# Substitutions in a minibinder against Axin interactor, dorsalization-associated protein

The target was Axin interactor, dorsalization-associated protein.

Target sequence: MRGGAPGAAKFGCGGKWAWAAPELAAAAAGAVPRGSVDAATRARDHGSLERSGRGGAATGPAMSEVTRSLLQRWGASFRRGADFDSWGQLVEAIDEYQILARHLQKEAQAQHNNSEFTEEQKKTIGKIATCLELRSAALQSTQSQDEFKLEDLKKLEPILKNILTYNKEFPFDVQPVPLRRILAPGEEENLEFEDDEEEGGAGAGSPDSFPARVPGTLLPRLPSEPGMTLLTIKIEKIGLKDAGQCIDPYITVSVKDLNGIDLTPVQDTPVASRKEDTYVHFNVDIELQKHIEKLTKGAAIFFEFKHYKPKKRFTSTKCFAFMEMDEIKPGPIIIELYKKPTDFKRKKLQLLTKKPLYLHLHQTLHKE

Starting binder sequence: SREEAEYHLERSYKALLKFVLSAKSKEAIIARAKLDIKNLKQAIENHKDDPEAVEIMEEFLAALEMFLEMLQQ

This is the structural model for those sequences.
């Protein structure tokens, strides 16, 4: 590289960041380890289900403790996102906004019997979610014209915290955006939107994923390299005794070394749209984010099945499967399911069931 | 405060370095550097009444601008 860059001595020799540009330039020049990443799905604290009345409708104002707790969590999430935003913490702010927007969209589209908010309140909640997505998009754009600004977003915090009593005109001309319909890569066309009650338990995007746009979702296929092989895994379906009871099911796919360290960015499927009594159907392609030849000794691909647990109000792993490097070959494969917690080191595996209920995959290899 | 600014700048640096190490093209790195510069300029404006924070943020901005210039040579 160039030594002696002219600007280097310009700022008082001792600037705290004087070393940063050379280090970044060396990294950009191709002294390349791969990033390791974890997709931490923020908890979806949906709170507020349950309950239940019988008849008796409450005649007085009925703000449940669950609703108060939910609003406190929304307010905290809003404030964290805005704080990260104010300091230019791009990845953290986007992650927080998108998680919060997803929760708000789910609540705005909840059925009448599953929601403690009025239709006007749900419309306001949906408009706030739209603004969070507009701000998230503004943070990802290098163009600064007509962007939704942080100062505008901050006007929504008191509205969200006081949603139960808010009765004024919403300050921005936006409309609620439906829960995300972007699906697997093979469905990039103009998709028909179907109302199918599926809720978004989808994980937030990985904060350190650098095509970071698809937060916590599928990533595109890597560029071809001569002599190198790329793997596409179609996740067809998963067999579970109680598959029809799983709420917002999705699969988190990761690639781990023998020590459980991520070798690639983590990917989440969209929430599955089709469930049967004993099968959840995905039919989603996962593009492995590393050429097979670059995987190291003892690497494995892990598939964690996650679903929303309404009584615990969290999305959690129900079971997992994994595929080791010697199982990479074209064509269909079925894989046994193991009990949680996920054992990335593969030392204490316990089969989920002895019944013929498996993860069904189809592998495609791309070699140039 | 300066301490708050340093905390956030260190996180920004680590996120950028991680992106650069995993990026597939020089053009992607240039686009990300421009984005980080834009957002840091906004952060400086957001904290303009905190001169100690602004000082350290402007030092980081200078480093990012130098990095972008090196990429574009």
């Amino acid at each position: 590289m160039r030594g002696g860059a002219p600007g280097a001595a310009k700022f008082g020799c001792g600037g705290k960041w004087a070393w940063a540009a050379p280090e970044l330039a060396a990294a950009a020049a191709g002294a390349v380890p791969r990033g390791s990443v974890d997709a931490a799905t923020r908890a979806r604290d949906h709170g507020s289900l349950e309950r239940s009345g019988r008849g008796g409708a409450a005649t007085g104002p009925a703000m449940s403790e669950v609703t108060r707790s939910l609003l406190q969590r929304w307010g905290a999430s809003f404030r964290r996102g805005a704080d990260f935003d104010s300091w230019g913490q791009l990845v953290e702010a986007i992650d927080e906004y998108q998680i919060l927007a997803r929760h708000l969209q789910k609540e705005a589209q909840a059925q009448h019997n599953n929601s403690e908010f009025t239709e006007e309140q749900k419309k306001t909640i949906g408009k706030i979610a739209t603004c969070l997505e507009l701000r998230s998009a503004a943070l990802q754009s290098t163009q600064s014209q007509d962007e939704f600004k942080l100062e505008d977003l901050k006007k929504l915090e008191p509205i969200l915290k006081n949603i139960l009593t808010y009765n004024k005109e919403f300050p921005f001309d936006v409309q609620p955006v439906p829960l995300r319909r972007i699906l697997a890569p093979g469905e990039e066309e103009n998709l028909e939107f179907e109302d199918d009650e599926e809720e978004g338990g989808a994980g937030a995007g990985s904060p350190d994923s650098f095509p970071a746009r698809v937060p916590g979702t599928l990533l595109p296929r890597l560029p071809s390299e001569p002599g190198m092989t790329l793997l596409t895994i179609k996740i067809e379906k998963i067999g579970l005794k109680d598959a029809g009871q799983c709420i917002d099911p999705y699969i988190t796919v990761s690639v781990k070394d023998l020590n459980g360290i991520d070798l690639t960015p983590v990917q989440d499927t969209p929430v599955a749209s089709r469930k049967e009594d004993t099968y959840v159907h995905f039919n989603v392609d996962i593009e492995l984010q590393k050429h097979i030849e670059k995987l190291t000794k003892g690497a494995a691909i892990f598939f964690e099945f996650k679903h929303y647990k309404p009584k615990k109000r969290f999305t959690s792993t129900k079971c997992f499967a994994f595929m080791e490097m010697d199982e990479i070959k074209p064509g269909p494969i079925i894989i046994e399911l193991y009990k949680k917690p996920t054992d990335f080191k593969r030392k204490k595996l316990q089969l989920l069931t002895k019944k013929p209920l498996y993860l069904h995959l189809h592998q495609t290899l791309h070699k140039e | 405060s300066r301490e708050e600014a340093e905390y956030h700048l260190e996180r920004s640096y680590k996120a950028l370095l991680k992106f650069v190490l995993s990026a597939k093209s020089k053009e992607a790195i240039i686009a990300r550097a421009k984005l980080d510069i834009k957002n840091l300029k906004q952060a400086i404006e957001n904290h303009k009444d905190d001169p100690e924070a602004v000082e350290i943020m402007e030092e980081f901005l200078a480093a990012l601008e130098m990095f972008l210039e090196m990429l574009q040579q």

All structures and binding outcomes described here were computed rather than measured.

## Trial 1: N39V

In the model, N39V left the binder far better at binding the target. In helix 2, asparagine had rested against target L90. Valine touched both G88 and L90 of the target, and the binder repositioned, suggesting that a compact, nonpolar side chain suited this site. The variant became the parent sequence, the basis for further substitutions.

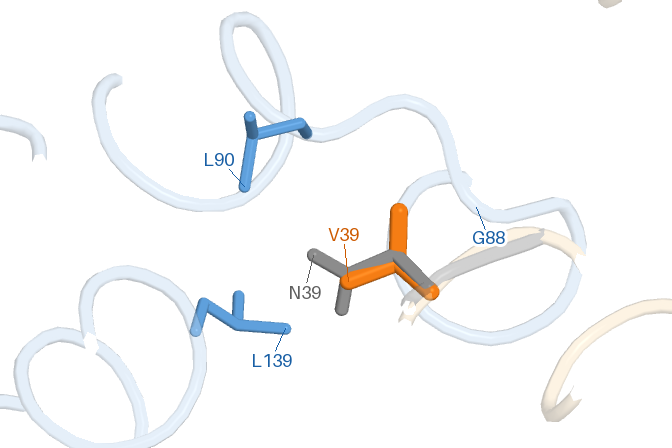
N39V near target G88, L90 and L139, with the old side chain gray, the new one orange and target residues blue. In every panel, a dashed line is a polar contact in that particular model; the discussion ignores those that don't recur across predictions.

## Trial 2: S12Q

The predicted affinity of S12Q was similar to that of the parent sequence. Although the binder shifted, serine and glutamine at this helix 1 position both merely grazed target G88 and Q89. The substitution was not kept.

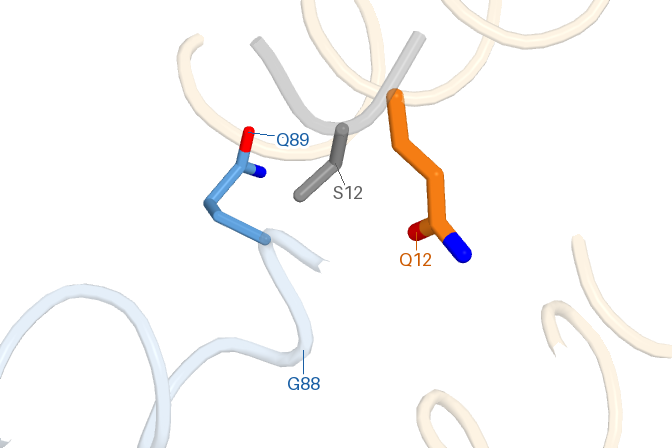
S12Q beside target G88 and Q89.

## Trial 3: H8L, L17M and K34S

Together, H8L, L17M and K34S were predicted to disfavor binding. Binder L8 still met target W87 and Q89 but could hydrogen-bond only through its backbone. Binder M17 reached beyond target L24 to E23 and A27, while S34 gave up a faint contact with target T142. Binder Y13 also lost its hydrogen bond to target E23. No single substitution could be blamed, and all were discarded.

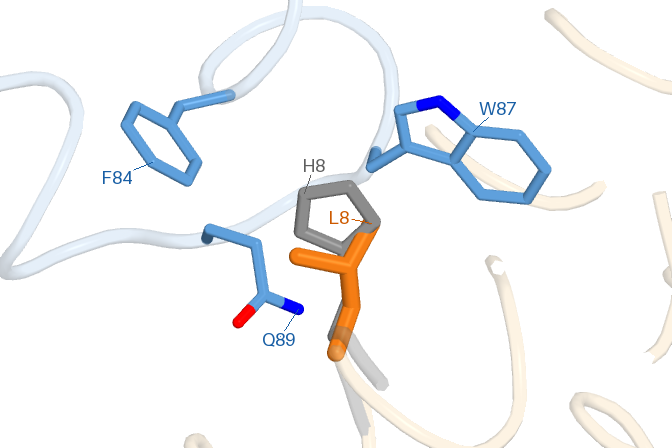
H8L with target F84, W87 and Q89.

## Trial 4: A28E

The computed verdict on A28E was that binding held steady. Neither residue at this helix 2 position made lasting contact with the target, which probably explained why the added charge was tolerated. The parent sequence was retained.

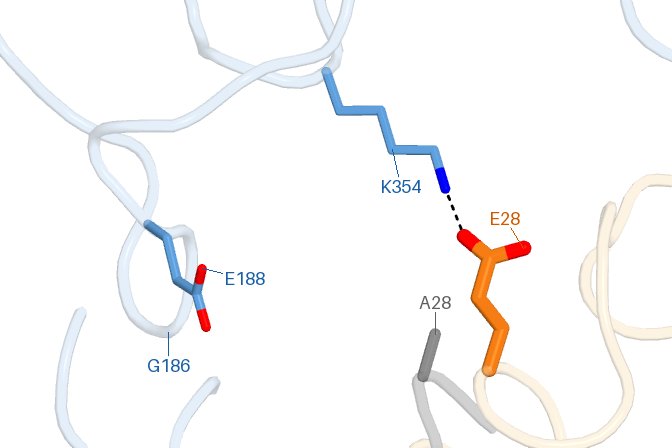
A28E with target G186, E188 and K354.

## Trial 5: V39Q

V39Q resulted in poorer predicted binding. Glutamine stayed against target L90 but exchanged target G88 for L139. Like the original asparagine, it placed a polar amide where a small hydrocarbon seemed to fit better. Valine stayed.

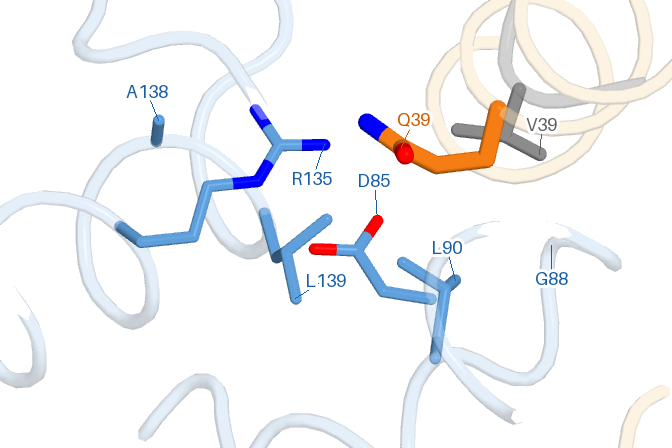
V39Q among target G88, L90, A138 and L139.

## Trial 6: L35R

With L35R, binding was expected to stay level with the parent sequence. Leucine in helix 2 had lain against target L90 and Q140, whereas arginine only brushed target T142. New contacts from binder N46 and H47 to target S86 may have offset the loss. Arginine was not adopted.

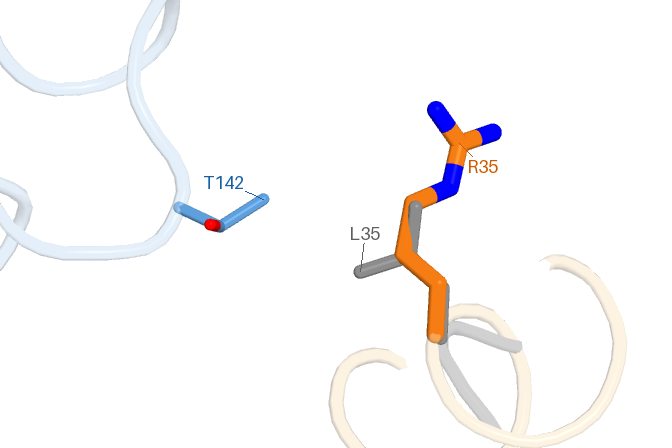
L35R near target T142.

## Trial 7: E6Y, V20T and S22A

In the model, E6Y, V20T and S22A, all in helix 1, together improved binding. Binder Y6 lightly touched target K16 and W17, where glutamate had lacked a consistent partner. Threonine, similar in shape to valine, preserved contact with target A27 and A28, while alanine lost serine's contact with target V37. Elsewhere, binder H47 gained a hydrogen bond to target S86. The contributions could not be separated, and all three substitutions entered the parent sequence.

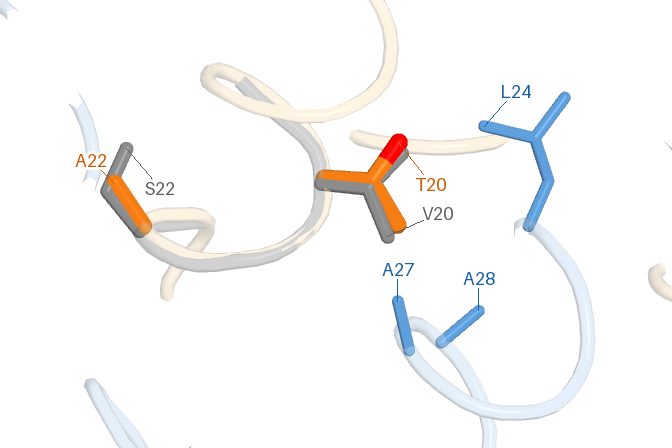
V20T and S22A with target L24, A27 and A28.

## Trial 8: L9F, H47L and F60L

The variant carrying L9F, H47L and F60L had far lower predicted affinity than the parent sequence. Binder F9 maintained contact with target W17, but L60 in helix 3 no longer reached it. Binder L47 remained against target W87 without histidine's hydrogen bonds to target S86, and binder N46 also lost its bond to that serine. Either the aromatic or the polar losses could have mattered. The set was rejected.

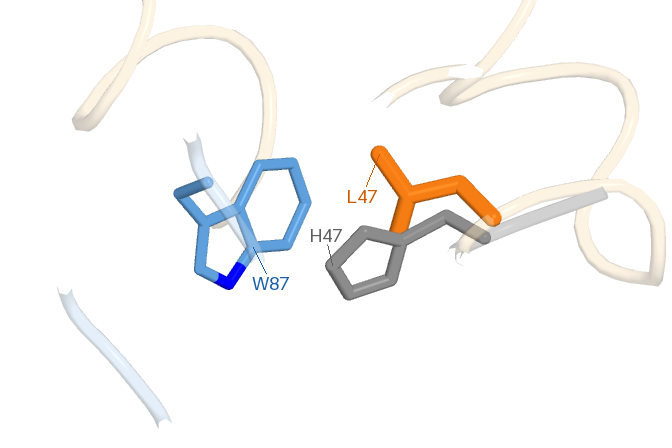
H47L beside target W87.

## Trial 9: H8Y

H8Y, within helix 1, was predicted to disfavor binding. Histidine had hydrogen-bonded to target W87 and Q89. Tyrosine touched both, as well as target F84, but formed only a backbone hydrogen bond to Q89. The larger ring apparently could not replace histidine's polar fit, and histidine was kept.

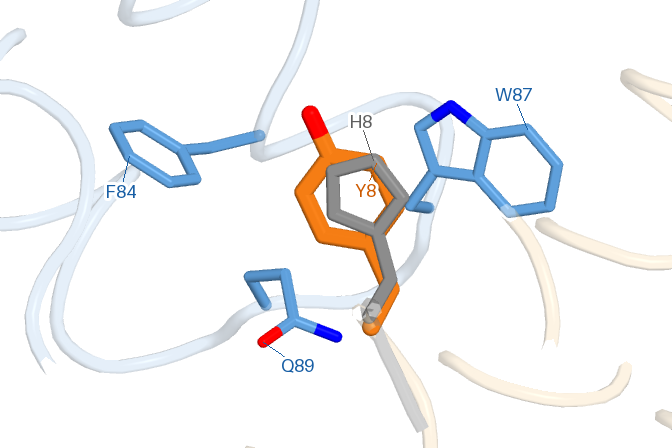
H8Y with target F84, W87 and Q89.

## Trial 10: R11Q

For R11Q, the computed verdict was essentially unchanged binding. Arginine in helix 1 had skimmed target Q89 and E92, and glutamine skimmed target R42 and Q89, so little seemed at stake in this arrangement. Binder H47 lost a hydrogen bond to target S86 without evident cost. The parent sequence stood.

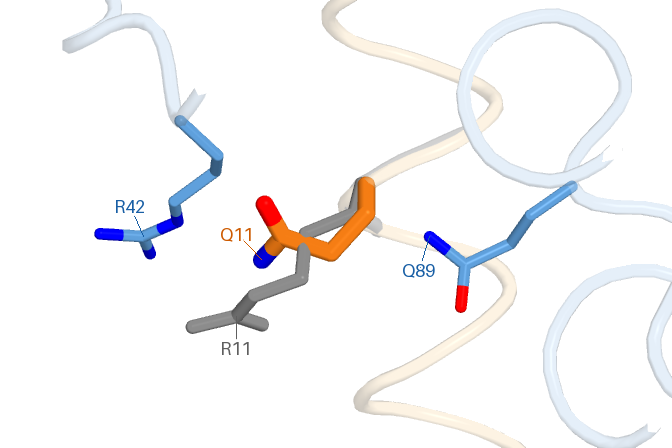
R11Q near target R42 and Q89.

## Trial 11: L35F

The net result of L35F was poorer predicted binding. Leucine had contacted target L90, Q140, S141 and T142, of which phenylalanine retained only L90. Binder H8 and K38 also lost hydrogen bonds. Since flexible arginine had been tolerated in an earlier parent sequence, the rigid ring may have been the difficulty. Leucine remained.

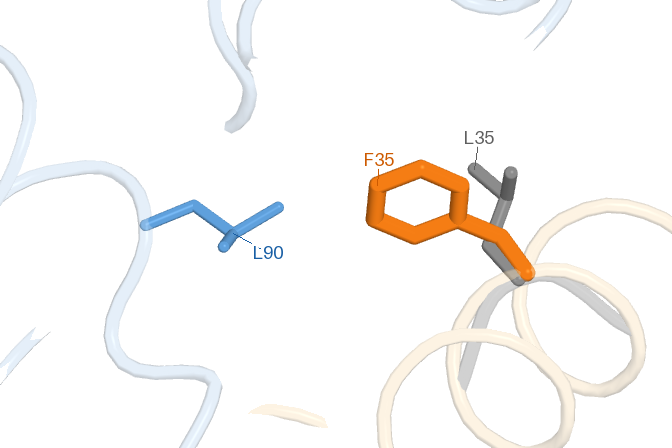
L35F beside target L90.

## Trial 12: V39N

With V39N, binding was expected to fall far below that of the parent sequence. The restored asparagine traded valine's contact with target G88 for a hydrogen bond to the backbone of target L139. Meanwhile, binder K38 and Q42 lost hydrogen bonds to target Q143 and E147, respectively. Satisfying the amide apparently came at its neighbors' expense, and valine was retained.

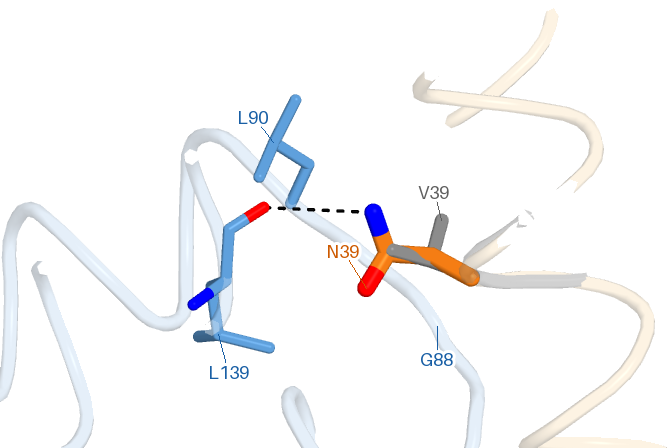
V39N with target G88, L90 and L139.

## Trial 13: F19L, K38R and N46L

In the model, F19L, K38R and N46L left the binder worse at binding the target. Binder position 19 had no persistent contact before or after. Binder K38 had formed a salt bridge with target E147 and hydrogen bonds to the target backbone at A138, S141 and Q143; arginine kept only the S141 bond. Binder L46 touched target S86 but lost asparagine's bond to its backbone. These polar losses plausibly explained the decline, though none was tested alone. The set was dropped.

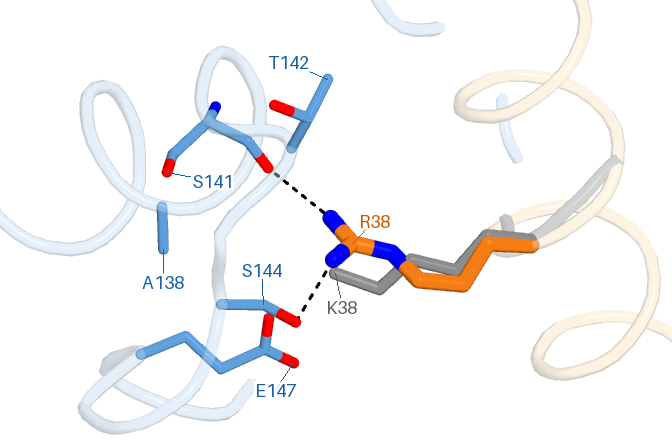
K38R among target A138, S141, T142 and E147.

## Trial 14: S12Q

S12Q gave higher predicted affinity than the parent sequence. Where serine had only grazed target G88 and Q89, the longer glutamine hydrogen-bonded to the G88 backbone. As the binder resettled, its Y7 met target K329, and its R11 gained a salt bridge with target E327 and a hydrogen bond to the backbone of target I334. The substitution had been neutral in trial 2, so its value appeared to depend on the changes from trial 7. It joined the parent sequence.

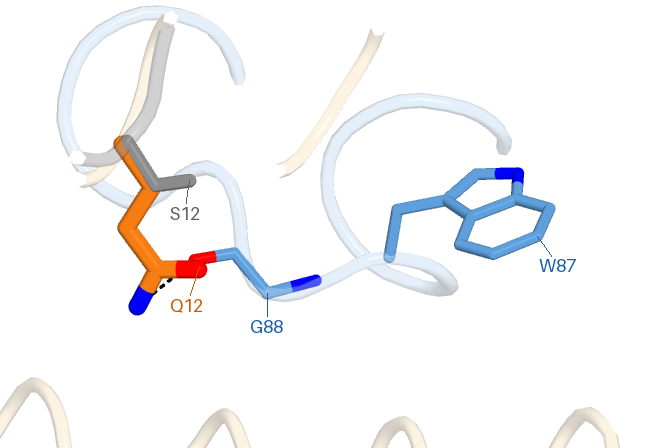
S12Q beside target W87 and G88.

## Trial 15: R32V

R32V, within helix 2, was predicted to strongly disfavor binding. Arginine had made glancing contact with target L90 and V91, whereas valine lay against target Y308. The binder moved, its Y7 left target K329, and its H8 exchanged hydrogen bonds to target W87 and Q89 for a backbone bond to Q89. Arginine's own faint contacts did not explain so large a loss, but the rearrangement might have. Arginine was kept.

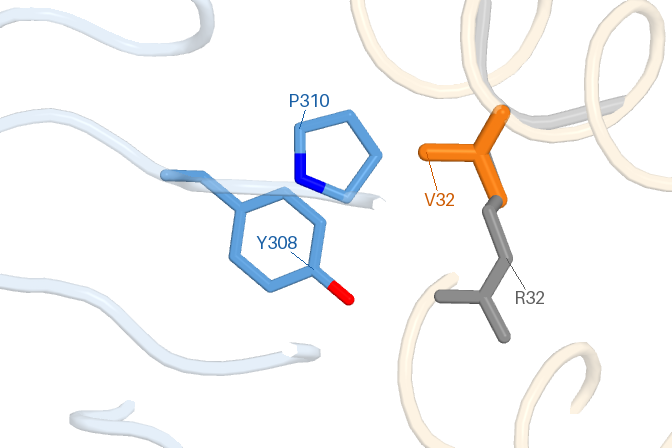
R32V near target Y308 and P310.

## The design carrying E6Y, S12Q, V20T, S22A and N39V

The best design came from trial 14. It was predicted to bind far better than the starting binder, and its interface was modelled with confidence.

Final binder sequence: SREEAYYHLERQYKALLKFTLAAKSKEAIIARAKLDIKVLKQAIENHKDDPEAVEIMEEFLAALEMFLEMLQQ

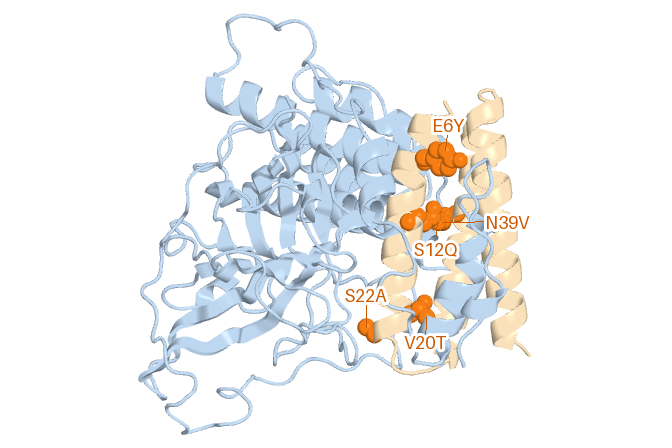
The final complex, with the target pale blue, the binder pale orange and side chains that differ from the start as orange spheres.

## What the predictions favored

Around target S86 to L90, the predictions favored a compact, nonpolar valine at binder position 39, histidine at 8 and, in the later background, a hydrogen-bonding glutamine at 12. They also preferred arginine to valine at 32. Grouped substitutions suggested, less firmly, keeping binder K38 for the target's A138 to E147 stretch, polar N46 and H47 for target S86, and aromatic F60 for target W17. In the final model, binder Y13, L16 and F67 covered target L24, while binder R11, K14 and K18 paired with acidic target residues, although the importance of these contacts was not established.

The changes to avoid, according to the predictions, were amides at binder position 39, bulky rings at 8 and 35, and combinations that stripped hydrogen bonds from helix 2.